Tuning a minibinder against a Verrucomicrobiota radical SAM protein

The starting design is a 92-residue minibinder that lays one strand alongside a strand of its target, a radical SAM protein from Verrucomicrobiota, with a helix packed next to the pair. Nothing here comes from an assay: the structures and all effects on binding are model predictions.

Target sequence: MDVSGDGHRHAATTKLEVAMGLETAHPQVLEKLNKRMTLDQFRRAAEFLRKNELALRVFILVKPPFLDETEALLWAKRSIDFAFDCGATVVSLIPTRFGNGALEALAEHGDFFPPKVATLEAALEYGVGLRRGRAFADLWDLQKFADCPACFEQRRARLLEMNLGQAVPARVVCGRCREGLPGNGTSALH

Starting binder: MKIEVKIKVSKGNPKVVIKFLKMFAKFGVSYIYVDLYFPDDDDDIIFTFYIDPNELSSVFEEFLEIVEESDDDDDDDDDDDEVDLEFYAYVY

Computed backbone of the complex, before any changes:
């Protein structure tokens, strides 16, 4: 009977959550963000955490620079898949925000425009619907992303409900902006 | 009030990372943010975590013990593999 390590349930293996910024699974955009980290390097770090039984939370940018709205949803979904494939227990979806000067400069060159609320909502719906872990959207200052006043509050409420309940409620349908209608151009890769 | 601690590990290795994981467990740290980047295949890591102000001295003393242990573990002649450890504390 080995008693030397038996009574030492490592607190780090059962209580520590490690948060890492992936940003995006898009390899070229990740490089342009100057993260100085490849997807393979991220995967190897995630494997180290898994082997040490640490919980992993992954931060994902929704609509990083260099992507249009359709590409943003596609790559948010692919980033969610990649994070869960790496063993994440939680993914956090961050709508890409102005605030550091670099994104403002990129916007002046046409390389960045913030995501629509509906795009964040669709990404969260996907992550929650996978049932592979928990998914949360960062709702801080969400009104800055609003592009339709007719449906914004309904979408904010739906996002909050998904965060809290980890279940996908009925989609918001808005006739004014046409988000949520059949055949909307925000349809995702199957 | 919390103190934001950043520990930068330049040219890190799994042994040093495990020492910091044990330190986090010792002080009951339940959440850390990790920045990883790999300039020229080196593993550079920044750990960011938050502690009560009354723990700062103890956490710093443990950091210094890890620094001393890392010097003892690296007693070969290969200077290119030296771990460089930095500690920053900010009022947050």
């Amino acid at each position: 009977m080995d008693v030397s390590g038996d009574g030492h349930r490592h607190a780090a293996t059962t209580k520590l959550e490690v948060a890492m910024g992936l940003e995006t699974a898009h390899p070229q955009v990740l490089e342009k963000l100057n993260k100085r980290m490849t997807l393979d390097q991220f995967r190897r770090a995630a494997e180290f955490l898994r082997k040490n039984e640490l919980a992993l939370r992954v931060f994902i940018l929704v609509k990083p620079p260099f992507l249009d709205e359709t590409e943003a949803l596609l790559w948010a979904k692919r980033s969610i898949d990649f994070a869960f494939d790496c063993g994440a227990t939680v993914v956090s979806l961050i709508p890409t925000r102005f605030g550091n000067g670099a994104l403002e400069a990129l916007a002046e060159h046409g390389d960045f425009f913030p995501p629509k609320v509906a795009t964040l909502e669709a990404a969260l719906e996907y992550g929650v619907g996978l049932r592979r872990g928990r998914a949360f959207a960062d709702l801080w200052d969400l009104q800055k992303f609003a592009d339709c006043p007719a449906c914004f509050e309904q979408r904010r409420a739906r996002l909050l409900e998904m965060n809290l309940g980890q279940a996908v409620p009925a989609r918001v349908v808005c006739g004014r902006c046409r988000e949520g209608l059949p055949g909307n151009g925000t349809s995702a890769l199957h | 009030m919390k103190i934001e601690v950043k520990i930068k590990v330049s040219k890190g290795n799994p042994k040093v990372v495990i020492k910091f994981l044990k330190m986090f467990a010792k002080f009951g740290v339940s959440y850390i943010y990790v920045d990883l980047y790999f300039p020229d295949d080196d593993d550079d890591i920044i750990f960011t975590f938050y502690i009560d102000p009354n723990e700062l001295s103890s956490v710093f003393e443990e950091f210094l013990e890890i620094v001393e242990e890392s010097d003892d573990d690296d007693d070969d002649d290969d200077d290119d593999d030296e771990v460089d450890l930095e500690f920053y504390a900010y009022v947050y």

The binder's second strand and the residue before it make backbone hydrogen bonds with target E17 and A19. Its first helix rests on target L16, F48 and L54. Further along, binder D35 forms a salt bridge with target K35, and binder F38 meets the target loop around R36. All substitutions below are in the binder, and each candidate is built on the best design so far.

The first candidate is I18→R/F24→Y/V34→L. Helix residues I18 and F24 touch target F48 and L16 respectively, and strand residue V34 touches target V18. The predicted outcome is a decline in binding. R18 trades the F48 contact for a hydrogen bond to target N52, Y24 stays on L16, and L34 also reaches target M20. Binder F38 loses its backbone bond to target R36. Giving up nonpolar packing on F48 is one plausible cost.

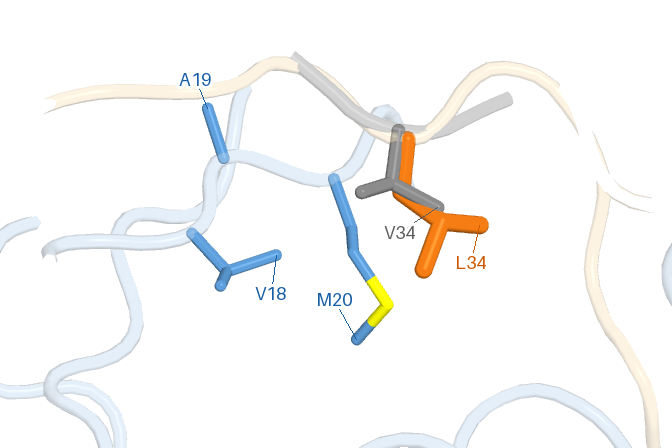
V34→L beside target V18, A19 and M20, with the old side chain gray, the new one orange and target residues blue. Throughout, dashed lines are the polar contacts of just the one model drawn; the discussion ignores those that don't recur across predictions.

Next is Y31→N/Y37→W, on the binder strand, where Y31 lies over target E17 and A19 and Y37 against target R36. This variant is predicted to bind far more weakly than the starting design. The model cannot place it reliably, so there are no new contacts to read. Asparagine may cover too little of the target strand, or tryptophan may be too bulky.

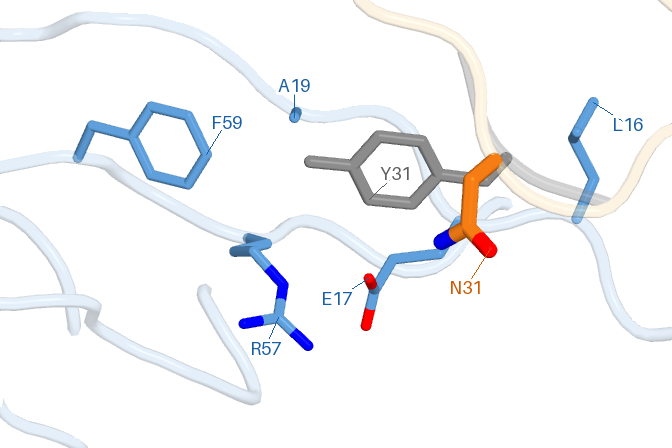
Y31→N with target L16, E17, A19, R57 and F59.

L36→Y/Y37→W changes the leucine resting on target M20 and the tyrosine on target R36. Against the starting design, predicted binding is much weaker, again without a dependable pose. W37 is common to both of these candidates, but its partner substitution could be responsible each time.

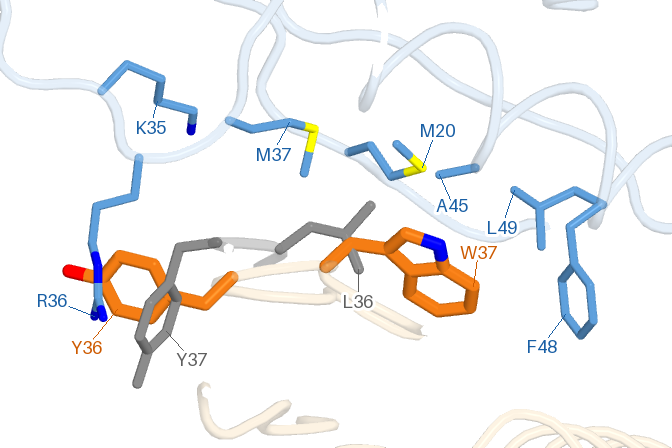
L36→Y/Y37→W among target M20, K35, R36, M37, A45, F48 and L49.

In P14→S/F38→M, the helix proline grazes target F48, while the loop phenylalanine packs against target M37 and Q41. In silico, this looks like a downgrade. S14 is just as marginal a contact, and M38 keeps Q41 and the backbone bond to R36 but loses M37. A flat ring may cover this patch better than a flexible chain.

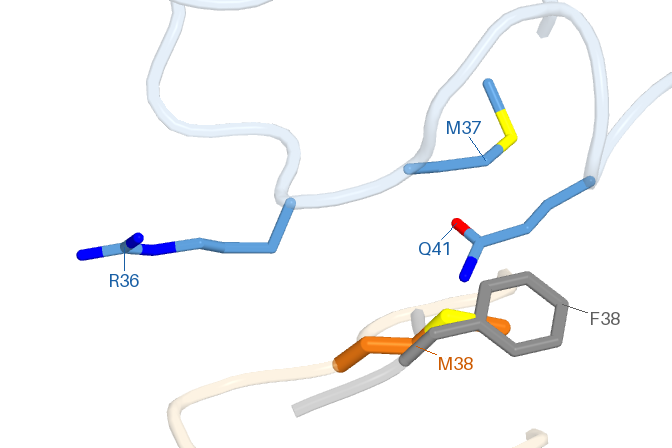
F38→M near target R36, M37 and Q41.

I32→V/V34→L alters two strand residues that both touch target V18, with I32 also on target L16. The computed result is an improvement, and this becomes the best design so far. V32 lets go of V18, L34 adds target M20, and the backbone pairing holds. Binder L36 now reaches target M37 and A45 too. Trimming one side chain while lengthening its neighbour may let the strand seat better. L34 also appeared in the weaker first candidate, so its company evidently matters.

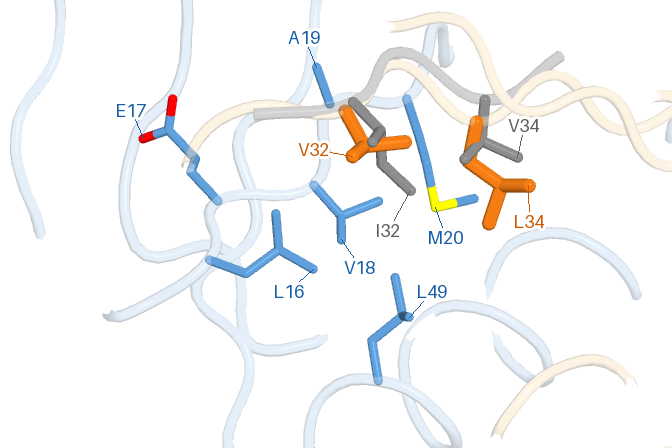
I32→V/V34→L against target L16, E17, V18, A19, M20 and L49.

Y31→E/Y33→F/L36→F stays on that strand. Y31 covers target E17 and A19, Y33 packs on target A19, M20 and F59 and hydrogen-bonds to the G21 backbone, and L36 sits among target M20, M37 and A45. Modelled binding is far weaker, and no convincing pose emerges. Glutamate could repel E17, phenylalanine at 33 lacks the hydrogen-bonding hydroxyl, and a ring at 36 could crowd its site.

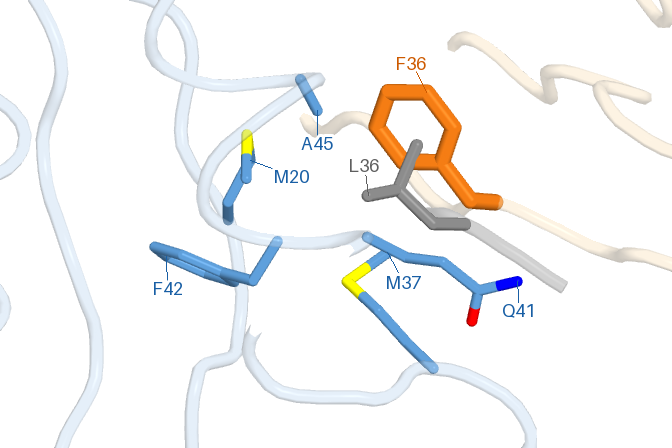
L36→F with target M20, M37, Q41, F42 and A45.

With I18→L/Y37→E/I51→L, the old contacts are I18 on target F48 and Y37 on target R36, while I51, in the third strand, has none that persists. Versus the best design so far, the variant is expected to bind more weakly. L18 keeps F48, but E37 hardly meets R36, and binder L36 loses target A45. An opposite charge may be a poor substitute for a ring lying against the arginine.

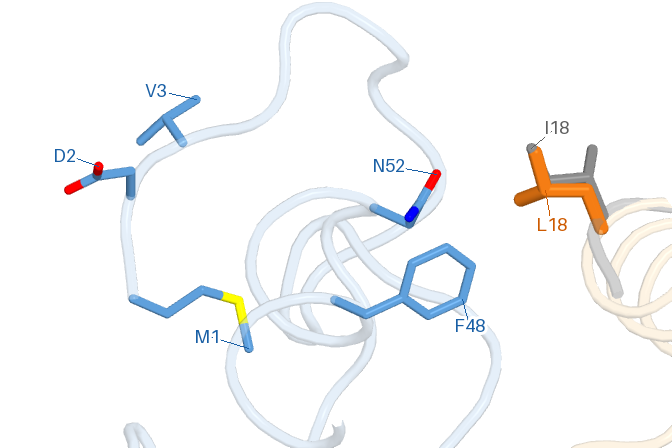
I18→L with target M1, D2, V3, F48 and N52.

Then comes A25→P/L34→I/Y37→R. Helix residue A25 has no steady partner, L34 touches target V18 and M20, and Y37 touches target R36. Computationally it looks like a wash, so it is not kept. I34 loses M20, R37 only brushes R36, and binder F38 loses its backbone bond. Meanwhile binder I18, L21 and V32 pick up target N52, L16 and V18 respectively, which may offset those losses.

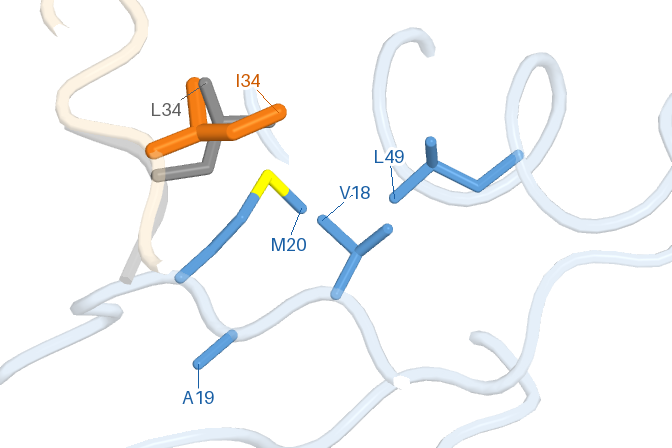
L34→I beside target V18, A19, M20 and L49.

K22→T/V29→M replaces a helix lysine touching target V3 and a loop valine skimming target L16. The prediction is a large decline in binding. T22 has no lasting contact, and M29 still only skims L16. Such small contact changes do not explain the size of the drop.

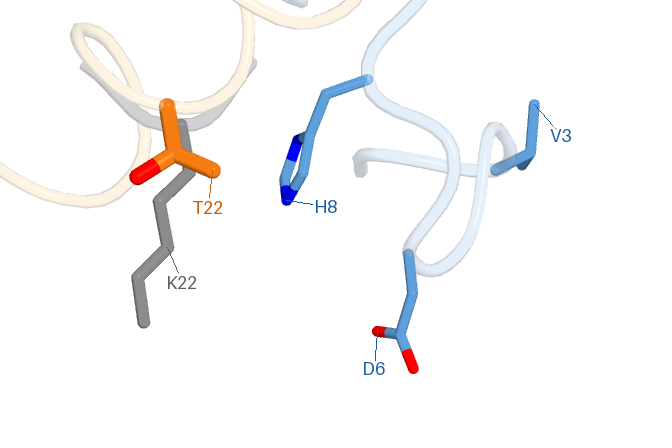
K22→T with target V3, D6 and H8.

For L34→W/F38→A, the leucine starts on target V18 and M20, and the phenylalanine on target M37 and Q41. The variant is predicted to bind less strongly than the best design so far. Yet W34 extends to target A45, F48 and L49, and binder D43 gains a hydrogen bond to target Q41 and a salt bridge to target R44. A38 retains only its backbone bond. Losing that ring, or strain around the tryptophan, may outweigh the extra contacts.

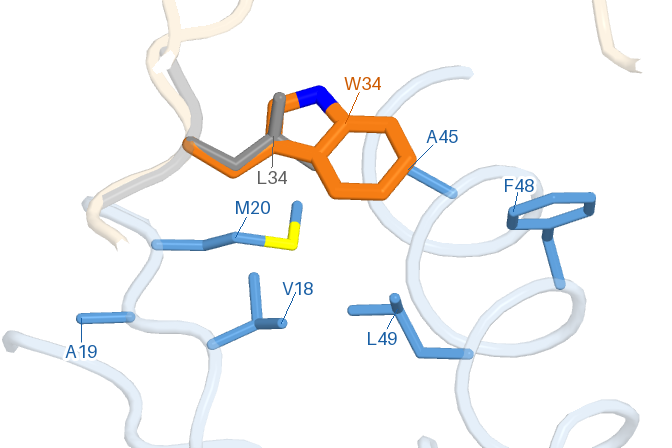
L34→W among target V18, A19, M20, A45, F48 and L49.

P14→D/I18→L/A25→Q lies entirely in the first helix, where P14 grazes target F48, I18 packs on it, and A25 has no regular contact. Side by side with the best design so far, it is modelled to bind tighter, and all three substitutions carry forward. D14 packs on F48, L18 spans F48 and target N52, and Q25 reaches target L16. Broader contact along the helix probably helps, though no single substitution can take the credit.

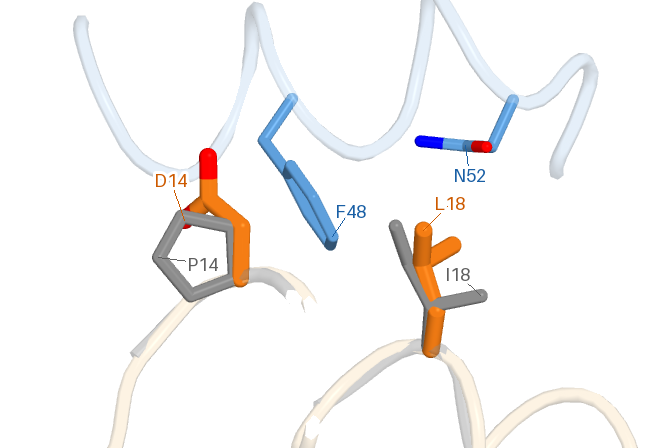
I18→L and P14→D near target F48 and N52, with the old binder laid onto the new pose.

F24→E/L36→V/F38→S changes three nonpolar contacts: F24 with target L16, L36 with target M20, M37 and A45, and F38 with target M37 and Q41. The calculation shows a major downgrade, with no trustworthy pose. A charge beside L16 and two smaller side chains likely remove too much hydrophobic packing.

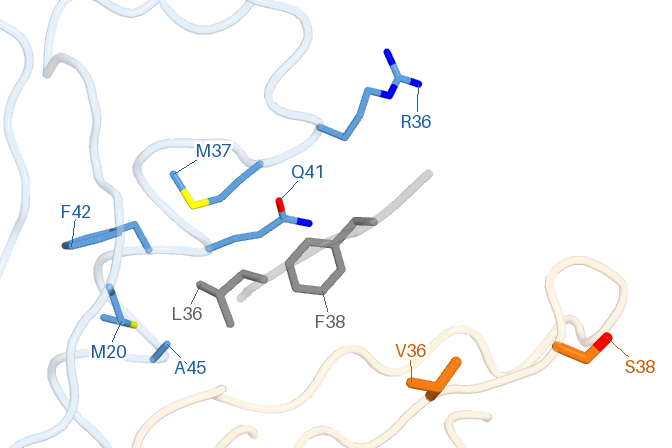
L36→V/F38→S laid onto the earlier design's pose, with target M20, R36, M37, Q41, F42 and A45.

K22→R/F24→I returns to the helix. K22 now has no stable contact, and F24 rests on target L16. Predicted binding improves, making this the best design so far. R22 hydrogen-bonds to the backbone of target N52, and I24 keeps L16. Binder V32 regains target V18, while binder L36 loses target A45. Arginine's reach and several donors may suit that backbone, and L16 appears not to need an aromatic partner.

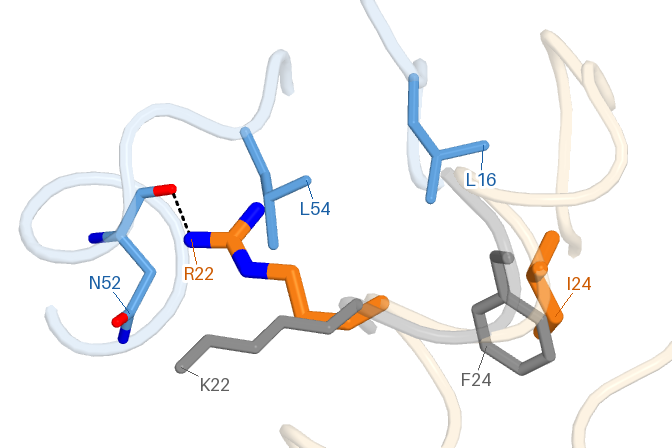
F24→I/K22→R with target L16, N52 and L54.

K26→R/E55→D involves one residue in each of the first two helices, neither in steady contact with the target. The variant is computed to bind about as strongly, and is set aside. R26 just brushes target G7 and D55 finds no partner, as fits conservative changes outside the main interface.

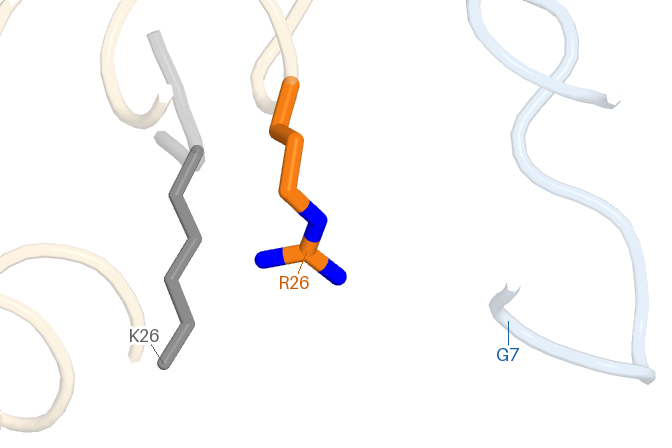
K26→R near target G7.

In S30→T/F38→Y, both loop residues make backbone bonds, to target E17 and R36 respectively, and F38 now also packs on R36. The variant and the best design so far come out about level in predicted binding, so neither substitution is kept. Both bonds survive, T30 touches target T14, and Y38 packs on target M37 and Q41. Either ring seems to serve.

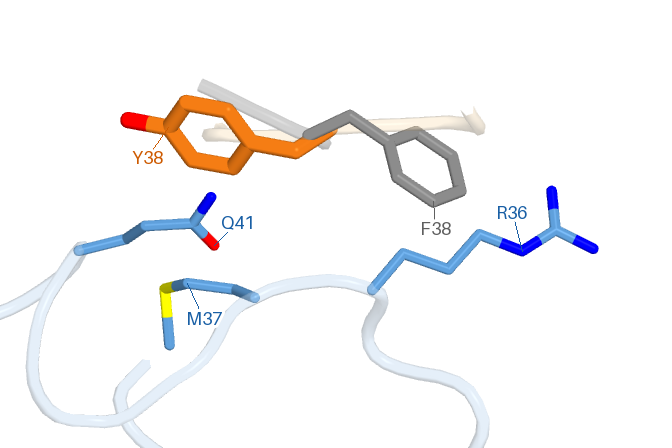
F38→Y with target R36, M37 and Q41.

K11→R/K26→R/S30→T changes two lysines without steady contacts and the serine bonded to target E17. In the model, this looks like another wash. Neither arginine settles on the target, and T30 keeps the backbone bond, which needs no particular side chain.

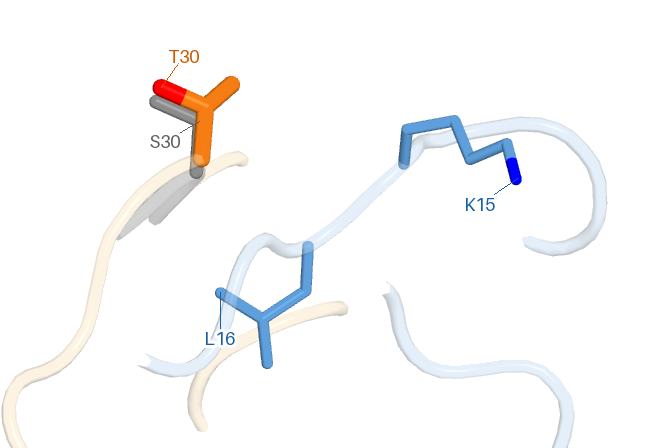
S30→T beside target K15 and L16.

The best design overall carries P14→D/I18→L/K22→R/F24→I/A25→Q/I32→V/V34→L. It is predicted to bind far better than the start, with a confidently modelled interface.

Final binder: MKIEVKIKVSKGNDKVVLKFLRMIQKFGVSYVYLDLYFPDDDDDIIFTFYIDPNELSSVFEEFLEIVEESDDDDDDDDDDDEVDLEFYAYVY

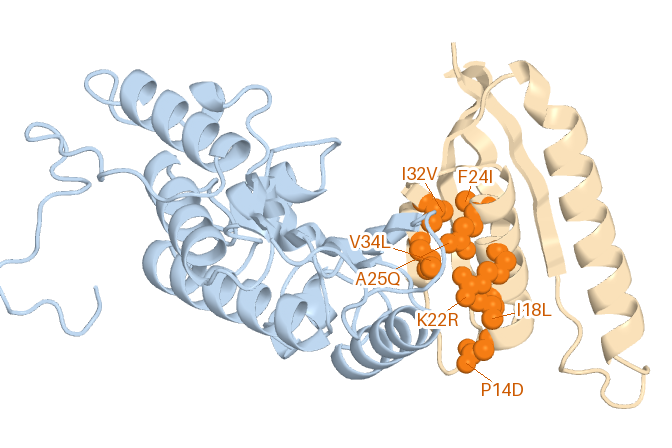
The whole final complex, target pale blue and binder pale orange, with side chains that differ from the start as orange spheres.

The predictions favor a binder strand paired with target E17 and A19, with medium aliphatic side chains at binder 32, 34 and 36 covering target L16, V18, M20 and M37. They favor keeping binder Y31 and Y33 over target A19, D35 by target K35, and an aromatic ring at 38. On the helix, they favor nonpolar residues at 17, 18, 21 and 24 against target F48, L54 and L16, flanked by D14 and Q25, with R22 reaching the target N52 backbone.

Since substitutions always came in groups, the warnings are tentative. The predictions argue against small or acidic residues at binder 31, rings or valine at 36, tryptophan at 34 or 37, charge at 18 or 24, and losing the ring at 38.